Researcher: Our target is a DUF4440 domain-containing protein from Dyadobacter, and the sequence used may be one domain of it. The binder is a 70-residue minibinder built from helices. These are the starting sequences.

Target: MKSKINGIPMKKIVLFSFLTFCSFCSYAQASFSRPQDATECSNTFFKAMLDEDTNMLNDILSDDFSIVSFDGQQVDREMLTQGVAQGYITVDSGMISSTRTKNYGDVGVITGTWNVRGKIENNSFQNAVTYTVVSVKKGGSWKISTVQLTPVR

Starting binder: QEEFERMTREEREERMRNAEAIMALIRRRAEEAKKSGKGGKKALRPVKFLMFFAQIFYPPAIEELLALEQ

Structure prediction before any mutation:
Amino acid sequence: MKSKINGIPMKKIVLFSFLTFCSFCSYAQASFSRPQDATECSNTFFKAMLDEDTNMLNDILSDDFSIVSFDGQQVDREMLTQGVAQGYITVDSGMISSTRTKNYGDVGVITGTWNVRGKIENNSFQNAVTYTVVSVKKGGSWKISTVQLTPVR
Amino acid sequence: QEEFERMTREEREERMRNAEAIMALIRRRAEEAKKSGKGGKKALRPVKFLMFFAQIFYPPAIEELLALEQ
């Protein structure tokens, strides 16, 4: 009987081609590599949330990271990574759009819209939020210092 | 036009039901943390995480929960 490899390669090939096409061939997909600019660092955050990849979050979040809501509440680095690791929030699909980056040397400010579907525990959501990400290059590595999320409604 | 209005109302009702479910969960966990009294701020961290994201993803229902604060 045929293995799953024969039945699955089409999906993997399409996904790989889509990623390389959308990023132009200059964005060859690496398994994991350090972000090379502020925007890539920001995109990596949303990819880590989609993939529930707490190792990736630990690699790109600064030690003093926080994520901030429109009402001033904050979640620190440990709380975010543990909440993702424990499945308190799951991202089932997400797409960022209207991305705009302001570069100030070793600091980048990235804004955009995150259209996201997922669950808080077993409670489904589908919404759009605007984001602001502050990426900072320290010691040769881009890290995220702050994320601000605001619902679009 | 009528189809759009009908679809929007059905979608809003579903979102409100989902928001009510997450609010009930958050209230229950907050009450459990308060009654324990022994967990202190660590027992409330999951509640804070849930509240943070619920406010972002369920804003219509969260205003009701905030009005019930305490």

What does the site look like?

Modeller: It is mostly a β-sheet surface. Target strands supply greasy side chains such as Ile67, Val75, Ile89, Val116, Phe125, Val129 and Leu149, with polar Asn123, Ser124 and Asn127 among them. A target helix with Met79 and Leu80 lines one side, and loops add Phe70, Asp71, Tyr88 and the acidic Glu121. The binder lays its helices 1 and 2 over this, helix 2 making most of the contacts. Structures and outcomes alike are computed, and no affinity here has been measured.

Researcher: The first round pairs Q55E with F57Y, both in binder helix 2. How does it compare with the starting design, our first reference?

Modeller: Predicted affinity is far lower, so the reference stays. In it, Phe57 sits among target Ile89, Val116, Phe125 and Val129, while Gln55 lies loosely near Phe70, Asp71 and Gln73. With both mutations, the model no longer places the binder reliably. A likely reason is that tyrosine brings a polar hydroxyl into a greasy pocket, though the pair leaves Glu55's share open.

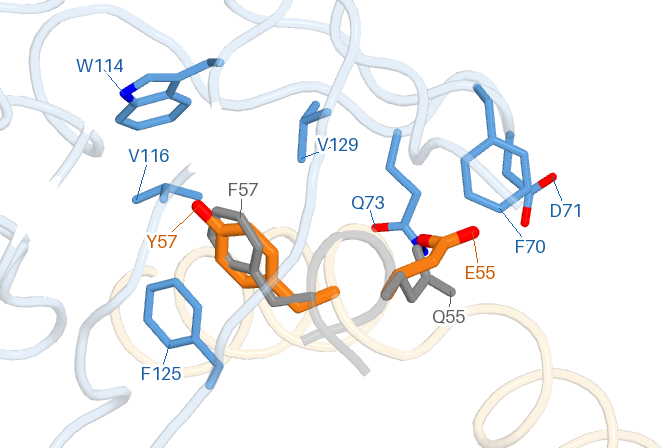
Close-up of Q55E and F57Y, with the old side chains in gray, the new ones in orange and target residues in blue, including Asp71, Val116, Phe125 and Val129. These views use one predicted model apiece and draw its polar contacts as dashes; the description keeps to bonds found in a majority of the models.

Researcher: Next come L50K in helix 2 and P60E in helix 3, made together. What happens?

Modeller: Predicted affinity is higher, and both mutations carry forward into a new reference. Leu50 only grazes target Tyr88, Ile120 and Glu121; Lys50 packs against all three and forms a salt bridge with Glu121. Residue 60 goes from no lasting contact to a faint one with Arg153. Opposite charges meeting at Glu121 probably help, but the pair was not separated. The gain comes despite Tyr58 losing some of its contacts with Ile120 and Asn123.

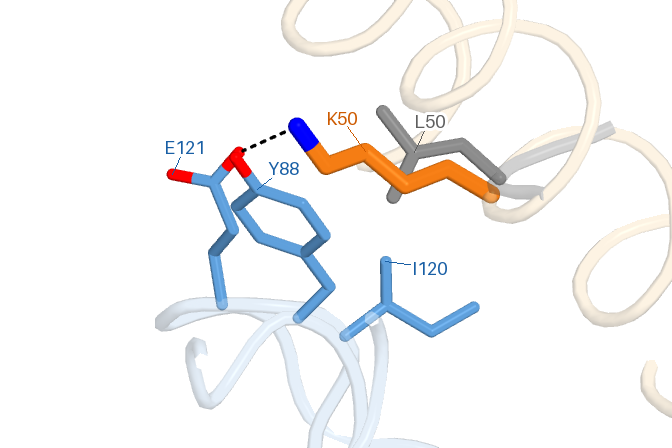
Close-up of L50K beside target residues Tyr88, Ile120 and Glu121.

Researcher: Against that reference, what do K48R and F52S do, both in helix 2?

Modeller: They leave predicted affinity far lower, and neither is kept. Phe52 covers a broad patch of the target, from Ile67, Val68 and Ser69 to Gln73, Gln74 and Val75, while Lys48 packs on Met79. The double mutant has no dependable predicted placement. Serine is too small and polar to replace a phenyl ring there, which may explain much of the drop; K48R, which keeps the positive charge, was not tested alone.

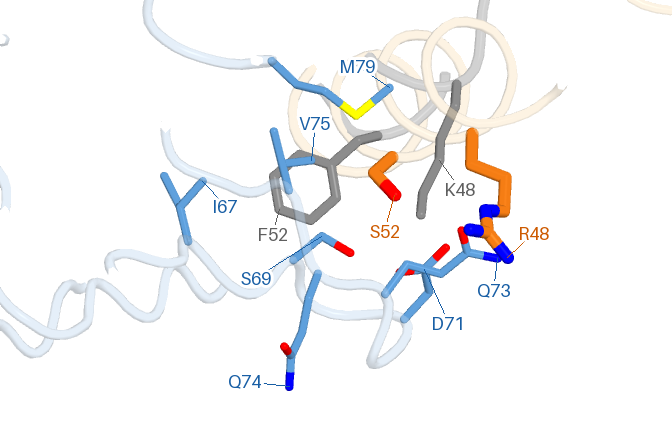
Close-up of K48R and F52S near target residues including Ile67, Gln73, Val75 and Met79.

Researcher: How about A21E in helix 1 with I56L in helix 2?

Modeller: Predicted affinity is about the same, so the reference is unchanged. Ile56 packs on target Ser69 and Leu149, and its backbone hydrogen-bonds to Asn127. Leu56 keeps Leu149, picks up Val129 and gives up the other two contacts. Residue 21 stays at the margin near Asn123 in either form. Leucine is as greasy as isoleucine, which may be why the swap costs little.

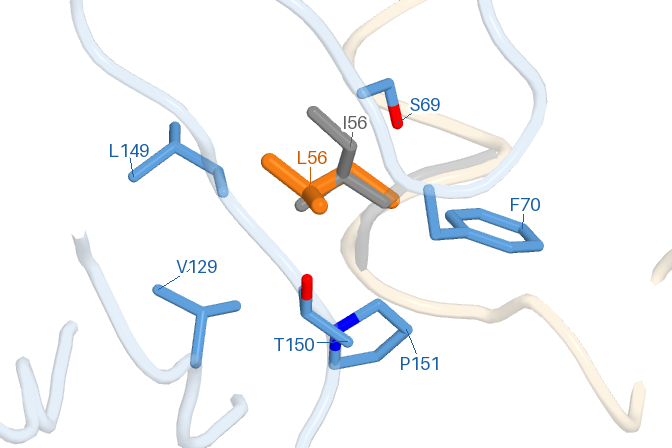
Close-up of I56L with target residues including Ser69, Val129 and Leu149.

Researcher: And a larger side chain at the same place, I56F, on its own?

Modeller: Again there is no real change in predicted affinity, and Ile56 remains. Phe56 keeps the packing on Ser69 and Leu149 and the backbone hydrogen bond to Asn127. Elsewhere, Asn18 gains contact with Ser124 while Phe57 loses its backbone bond to Asn127. The site seems to accept an aromatic ring as readily as a branched aliphatic chain.

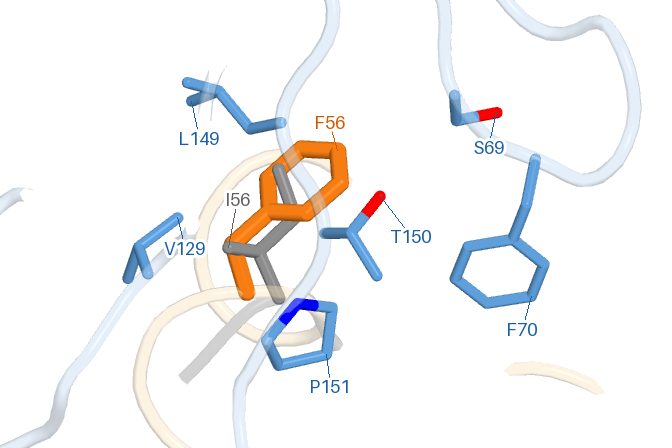
Close-up of I56F with target residues including Ser69, Phe70, Val129 and Leu149.

Researcher: The next round joins P46F, in helix 2, to E60Y, in helix 3. Does the pair matter?

Modeller: Hardly: predicted affinity is level with the reference, which stands. Pro46 packs on target Tyr88, and Phe46 extends that to Gln82 and Gly83. Tyr60 packs on Arg153, where Glu60 made only slight contact. Set against these gains, Ile56 loses its backbone hydrogen bond to Asn127 and Phe57 its packing on Ile89, so extra surface at the rim may simply be offset.

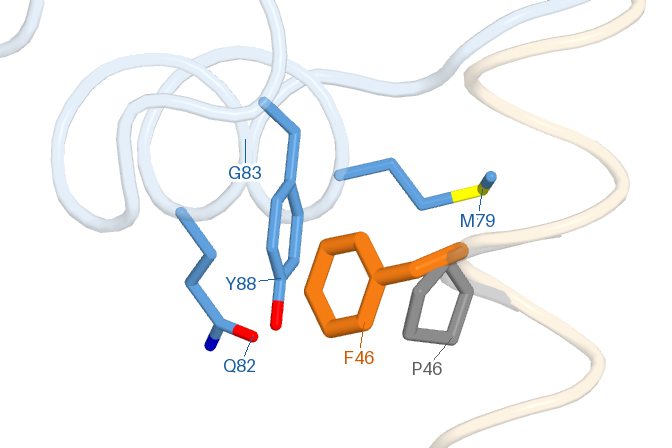
Close-up of P46F with target residues Met79, Gln82, Gly83 and Tyr88.

Researcher: What does L25I do in helix 1?

Modeller: It lowers predicted affinity, so Leu25 stays. Leu25 packs on target Ile120 and Glu121, whereas Ile25 keeps only Glu121. The two side chains are equally greasy, so the difference is probably one of shape. New hydrogen bonds from Asn18 and Tyr58 to the target backbone do not rescue the result.

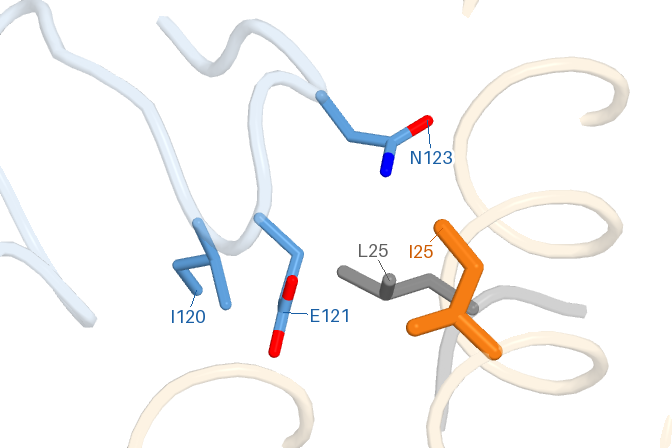
Close-up of L25I with target residues Ile120, Glu121 and Asn123.

Researcher: Now Q55N and F57Q together, back in helix 2?

Modeller: Predicted affinity falls a long way, and both are dropped. Phe57 in the reference is packed among Ile89, Val116, Phe125, Asn127 and Val129; the double mutant loses any trustworthy placement. Glutamine's polar amide is probably a poor match for that largely greasy pocket, as tyrosine's hydroxyl may be. Residue 55 changed in both rounds, so some doubt remains.

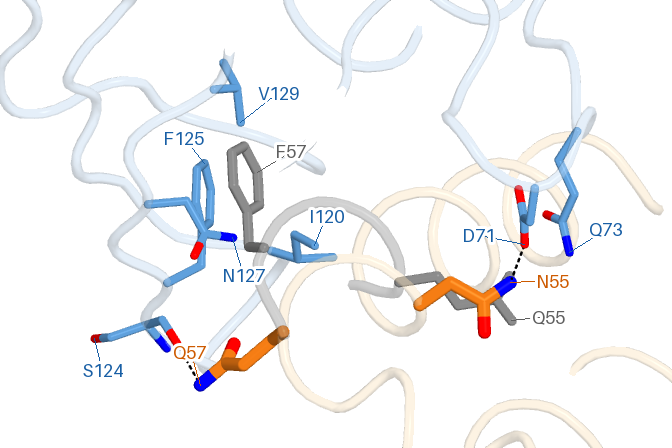
Close-up of Q55N and F57Q with target residues including Asp71, Phe125, Asn127 and Val129.

Researcher: How do L25F in helix 1 and A54V in helix 2 fare as a pair?

Modeller: Much worse: predicted affinity is far lower and the reference holds. Phe25 loses Ile120 and keeps Glu121, while Val54 now packs on Ile120, which Ala54 only brushed. The salt bridge between binder Arg29 and target Glu121 also disappears. The added bulk may disturb how helix 1 sits, but the round cannot say which mutation is responsible.

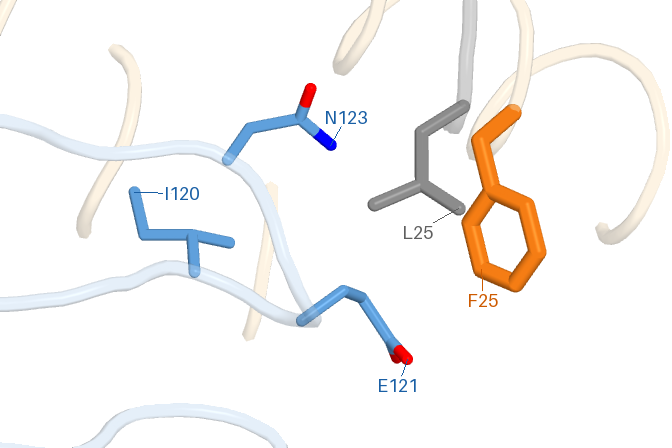
Close-up of L25F with target residues Ile120, Glu121 and Asn123.

Researcher: Y58D changes the loop after helix 2. What is the outcome?

Modeller: Predicted affinity is far lower with this single mutation, so Tyr58 is retained. Its side chain hydrogen-bonds to the backbone of target Ser124 and packs on Phe125. Asp58 has neither contact, only a weak one with Asn127. A small, charged side chain cannot replace the ring against Phe125, which likely accounts for part of the loss.

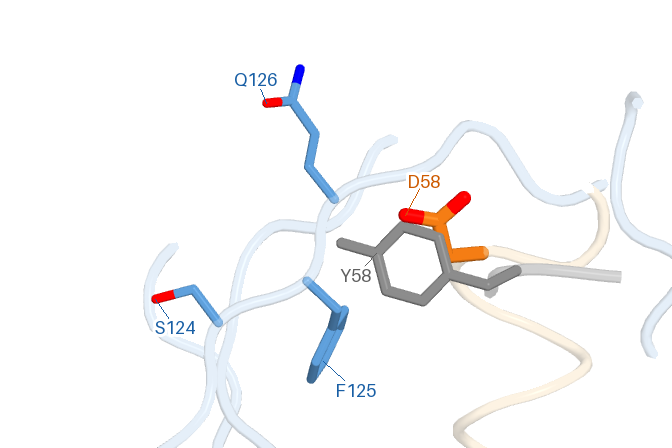
Close-up of Y58D with target residues Ser124, Phe125 and Gln126.

Researcher: Does A21Y, in helix 1, make use of the space near the target?

Modeller: It makes contact, yet predicted affinity is lower and Ala21 stays. Tyr21 packs on target Asn123, which Ala21 scarcely reaches, and Tyr58 gains contacts too. Phe49 loses Val75 and Pro59 loses Phe70, but the contacts do not clearly explain the result.

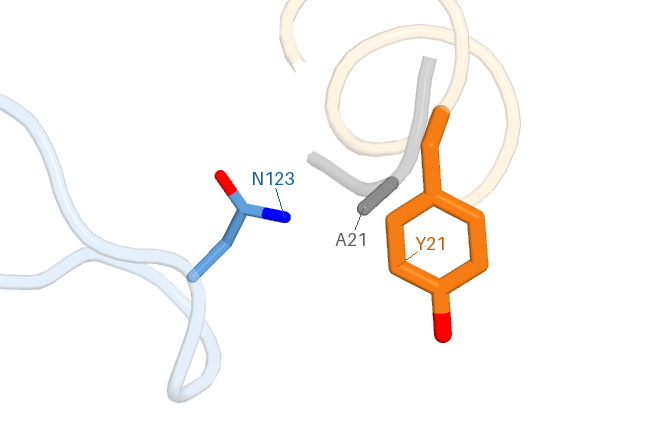
Close-up of A21Y with target residue Asn123.

Researcher: And R15F, also in helix 1?

Modeller: Predicted affinity drops, so Arg15 remains. Its side chain hydrogen-bonds to the backbone of target Gln126; Phe15 has only loose contact with Gln126 and Asn127. Phenylalanine's side chain cannot form that hydrogen bond, a plausible source of the loss.

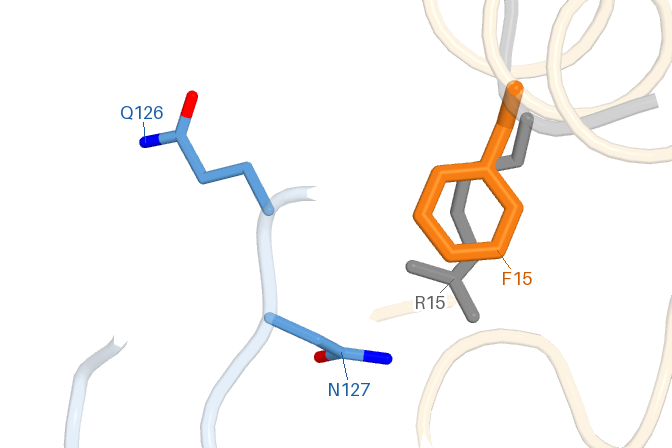
Close-up of R15F with target residues Gln126 and Asn127.

Researcher: What if R15F is combined with F49D in helix 2?

Modeller: Predicted affinity is far lower, and neither is adopted. Phe49 is packed against target Val75, Met79, Leu80, Gly83, Tyr88 and Ile89, and the double mutant has no reliable placement. R15F alone cost less, so F49D probably adds to the damage: a negative charge suits such a greasy pocket badly.

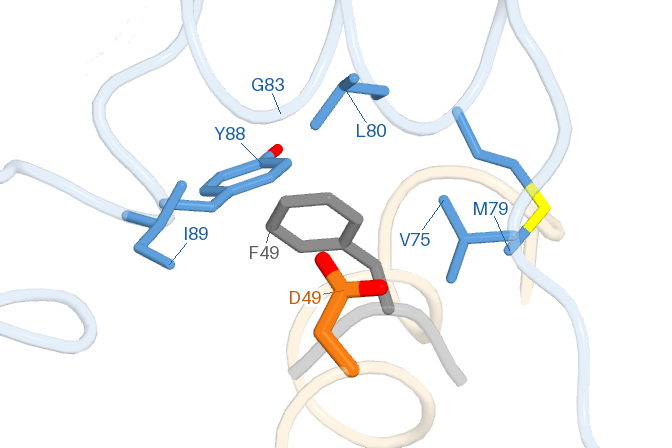
Close-up of F49D, with the variant laid onto the earlier design's pose, near target residues including Met79, Leu80, Tyr88 and Ile89.

Researcher: F57M returns to helix 2, this time alone. Where does it land?

Modeller: Predicted affinity is higher, and Met57 joins Lys50 and Glu60 in the new reference. It keeps Val116, Phe125 and the backbone hydrogen bond to Asn127, but gives up packing on Ile89 and Val129; Ile56 picks up Val129. Methionine is greasy and flexible, which may let it suit the pocket without a ring.

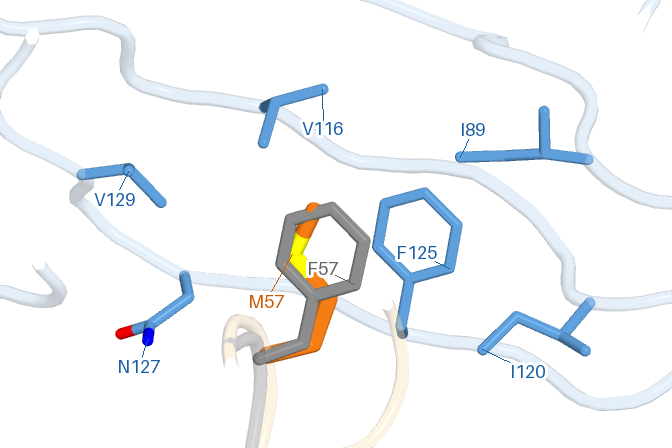
Close-up of F57M with target residues including Ile89, Val116, Phe125 and Val129.

Researcher: Against the Met57 reference, how do A19V in helix 1 and Q55R in helix 2 do together?

Modeller: Predicted affinity is far lower, so both are left out. Arg55 gains a salt bridge with target Asp71, where Gln55 had little contact. Residue 19 has no steady target contact before or after. The listed contacts therefore do not explain the fall.

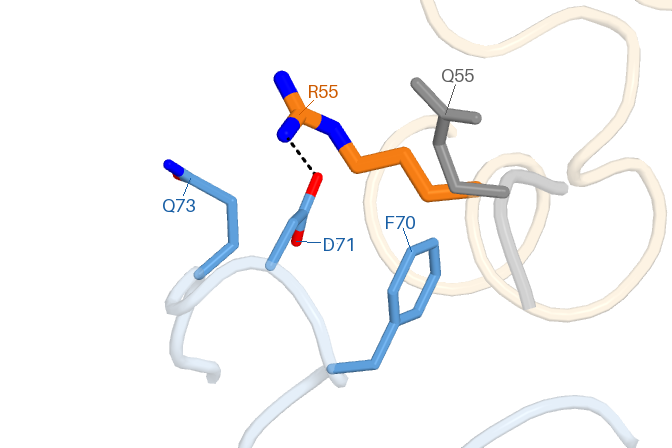
Close-up of Q55R with target residues Phe70, Asp71 and Gln73.

Researcher: Then Q55R with F53W, both in helix 2?

Modeller: This pair is about even with the reference in predicted affinity, and the reference stays. Phe53 packs on target Leu80 and Ile89. Trp53 gives up Leu80 but reaches Met49, Ile67, Trp114, Ile120 and Leu149, and Arg55 again pairs with Asp71. The larger aromatic seems tolerated, though its wider contact brings no predicted gain.

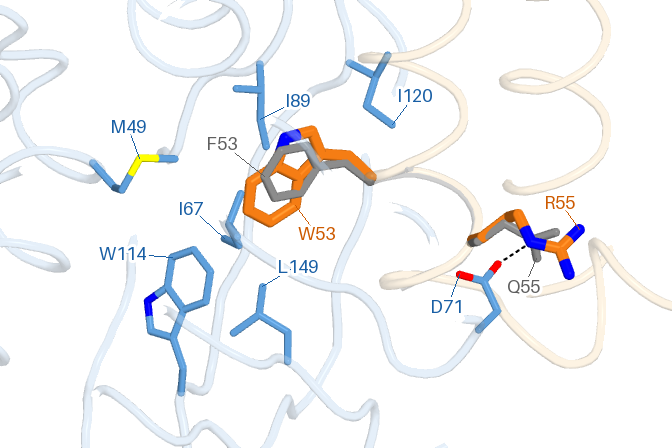
Close-up of F53W and Q55R with target residues including Ile67, Asp71, Ile89 and Trp114.

Researcher: And Q55R by itself?

Modeller: No meaningful change in predicted affinity, so Gln55 stays. The salt bridge with Asp71 forms here too, but perhaps adds little at the edge of the site. Since Arg55 alone is harmless, suspicion in the earlier failed pair shifts to A19V, or to the combination.

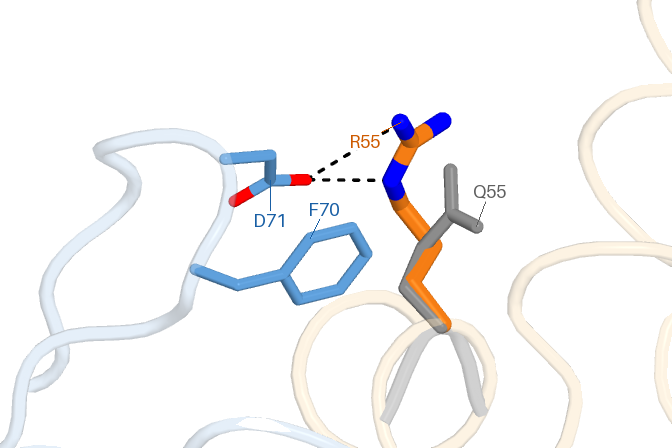
Close-up of Q55R with target residues Phe70 and Asp71.

Researcher: What about F49M with K50S, neighbours in helix 2?

Modeller: Predicted affinity is lower, and the reference is kept. Met49 holds Val75, Gly83 and Ile89 but loses Met79, Leu80 and Tyr88. Ser50 hydrogen-bonds to Glu121 in place of lysine's salt bridge, and loses Tyr88 and Ile120. Serine carries no charge to pair with Glu121, a likely part of the cost, but the two effects are not separated.

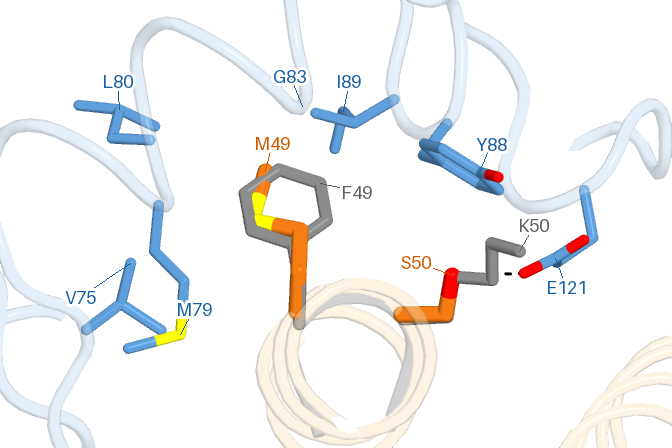
Close-up of F49M and K50S with target residues including Met79, Leu80, Tyr88 and Glu121.

Researcher: Which design comes out on top?

Modeller: The reference carrying L50K, P60E and F57M. Its predicted affinity is far higher than the starting design's.

Final binder: QEEFERMTREEREERMRNAEAIMALIRRRAEEAKKSGKGGKKALRPVKFKMFFAQIMYPEAIEELLALEQ

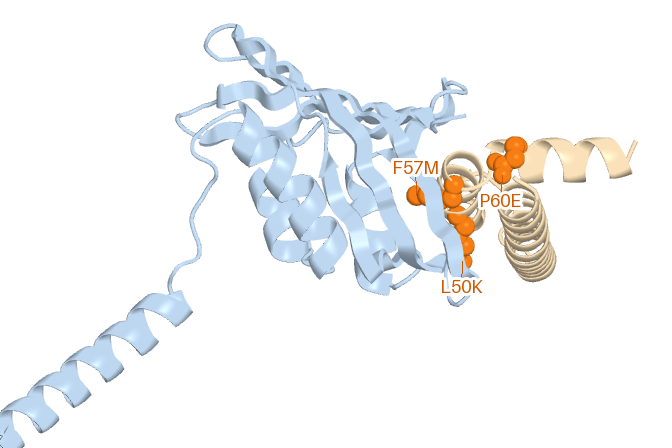
The whole final complex, with the target in pale blue, the binder in pale orange and the side chains that differ from the start as orange spheres.

Researcher: So what does this target want from a binder?

Modeller: The predictions favor a greasy face on helix 2. Keep phenylalanine at 49 and 52; the replacements tried there did worse, though always in pairs. Position 53 takes phenylalanine or, alongside Q55R, tryptophan. Position 56 accepts isoleucine, leucine or phenylalanine. Position 57 favors methionine over phenylalanine, while tyrosine and glutamine fared badly in pairs.

Around that core, lysine at 50 suits acidic Glu121, tyrosine at 58 suits Ser124 and Phe125, and arginine at 15 suits the backbone at Gln126. Leucine is the best choice tried at 25. Arg29 and Arg45 form predicted salt bridges with Glu121 and Asp76, but were never varied.

Avoid aspartate at 58, and be wary of polar or acidic replacements in the greasy core. Be cautious with bulk on helix 1: A21Y lowers predicted affinity, and A19V is suspect. More contact alone is no guide, since Arg55 gains a salt bridge without a predicted benefit.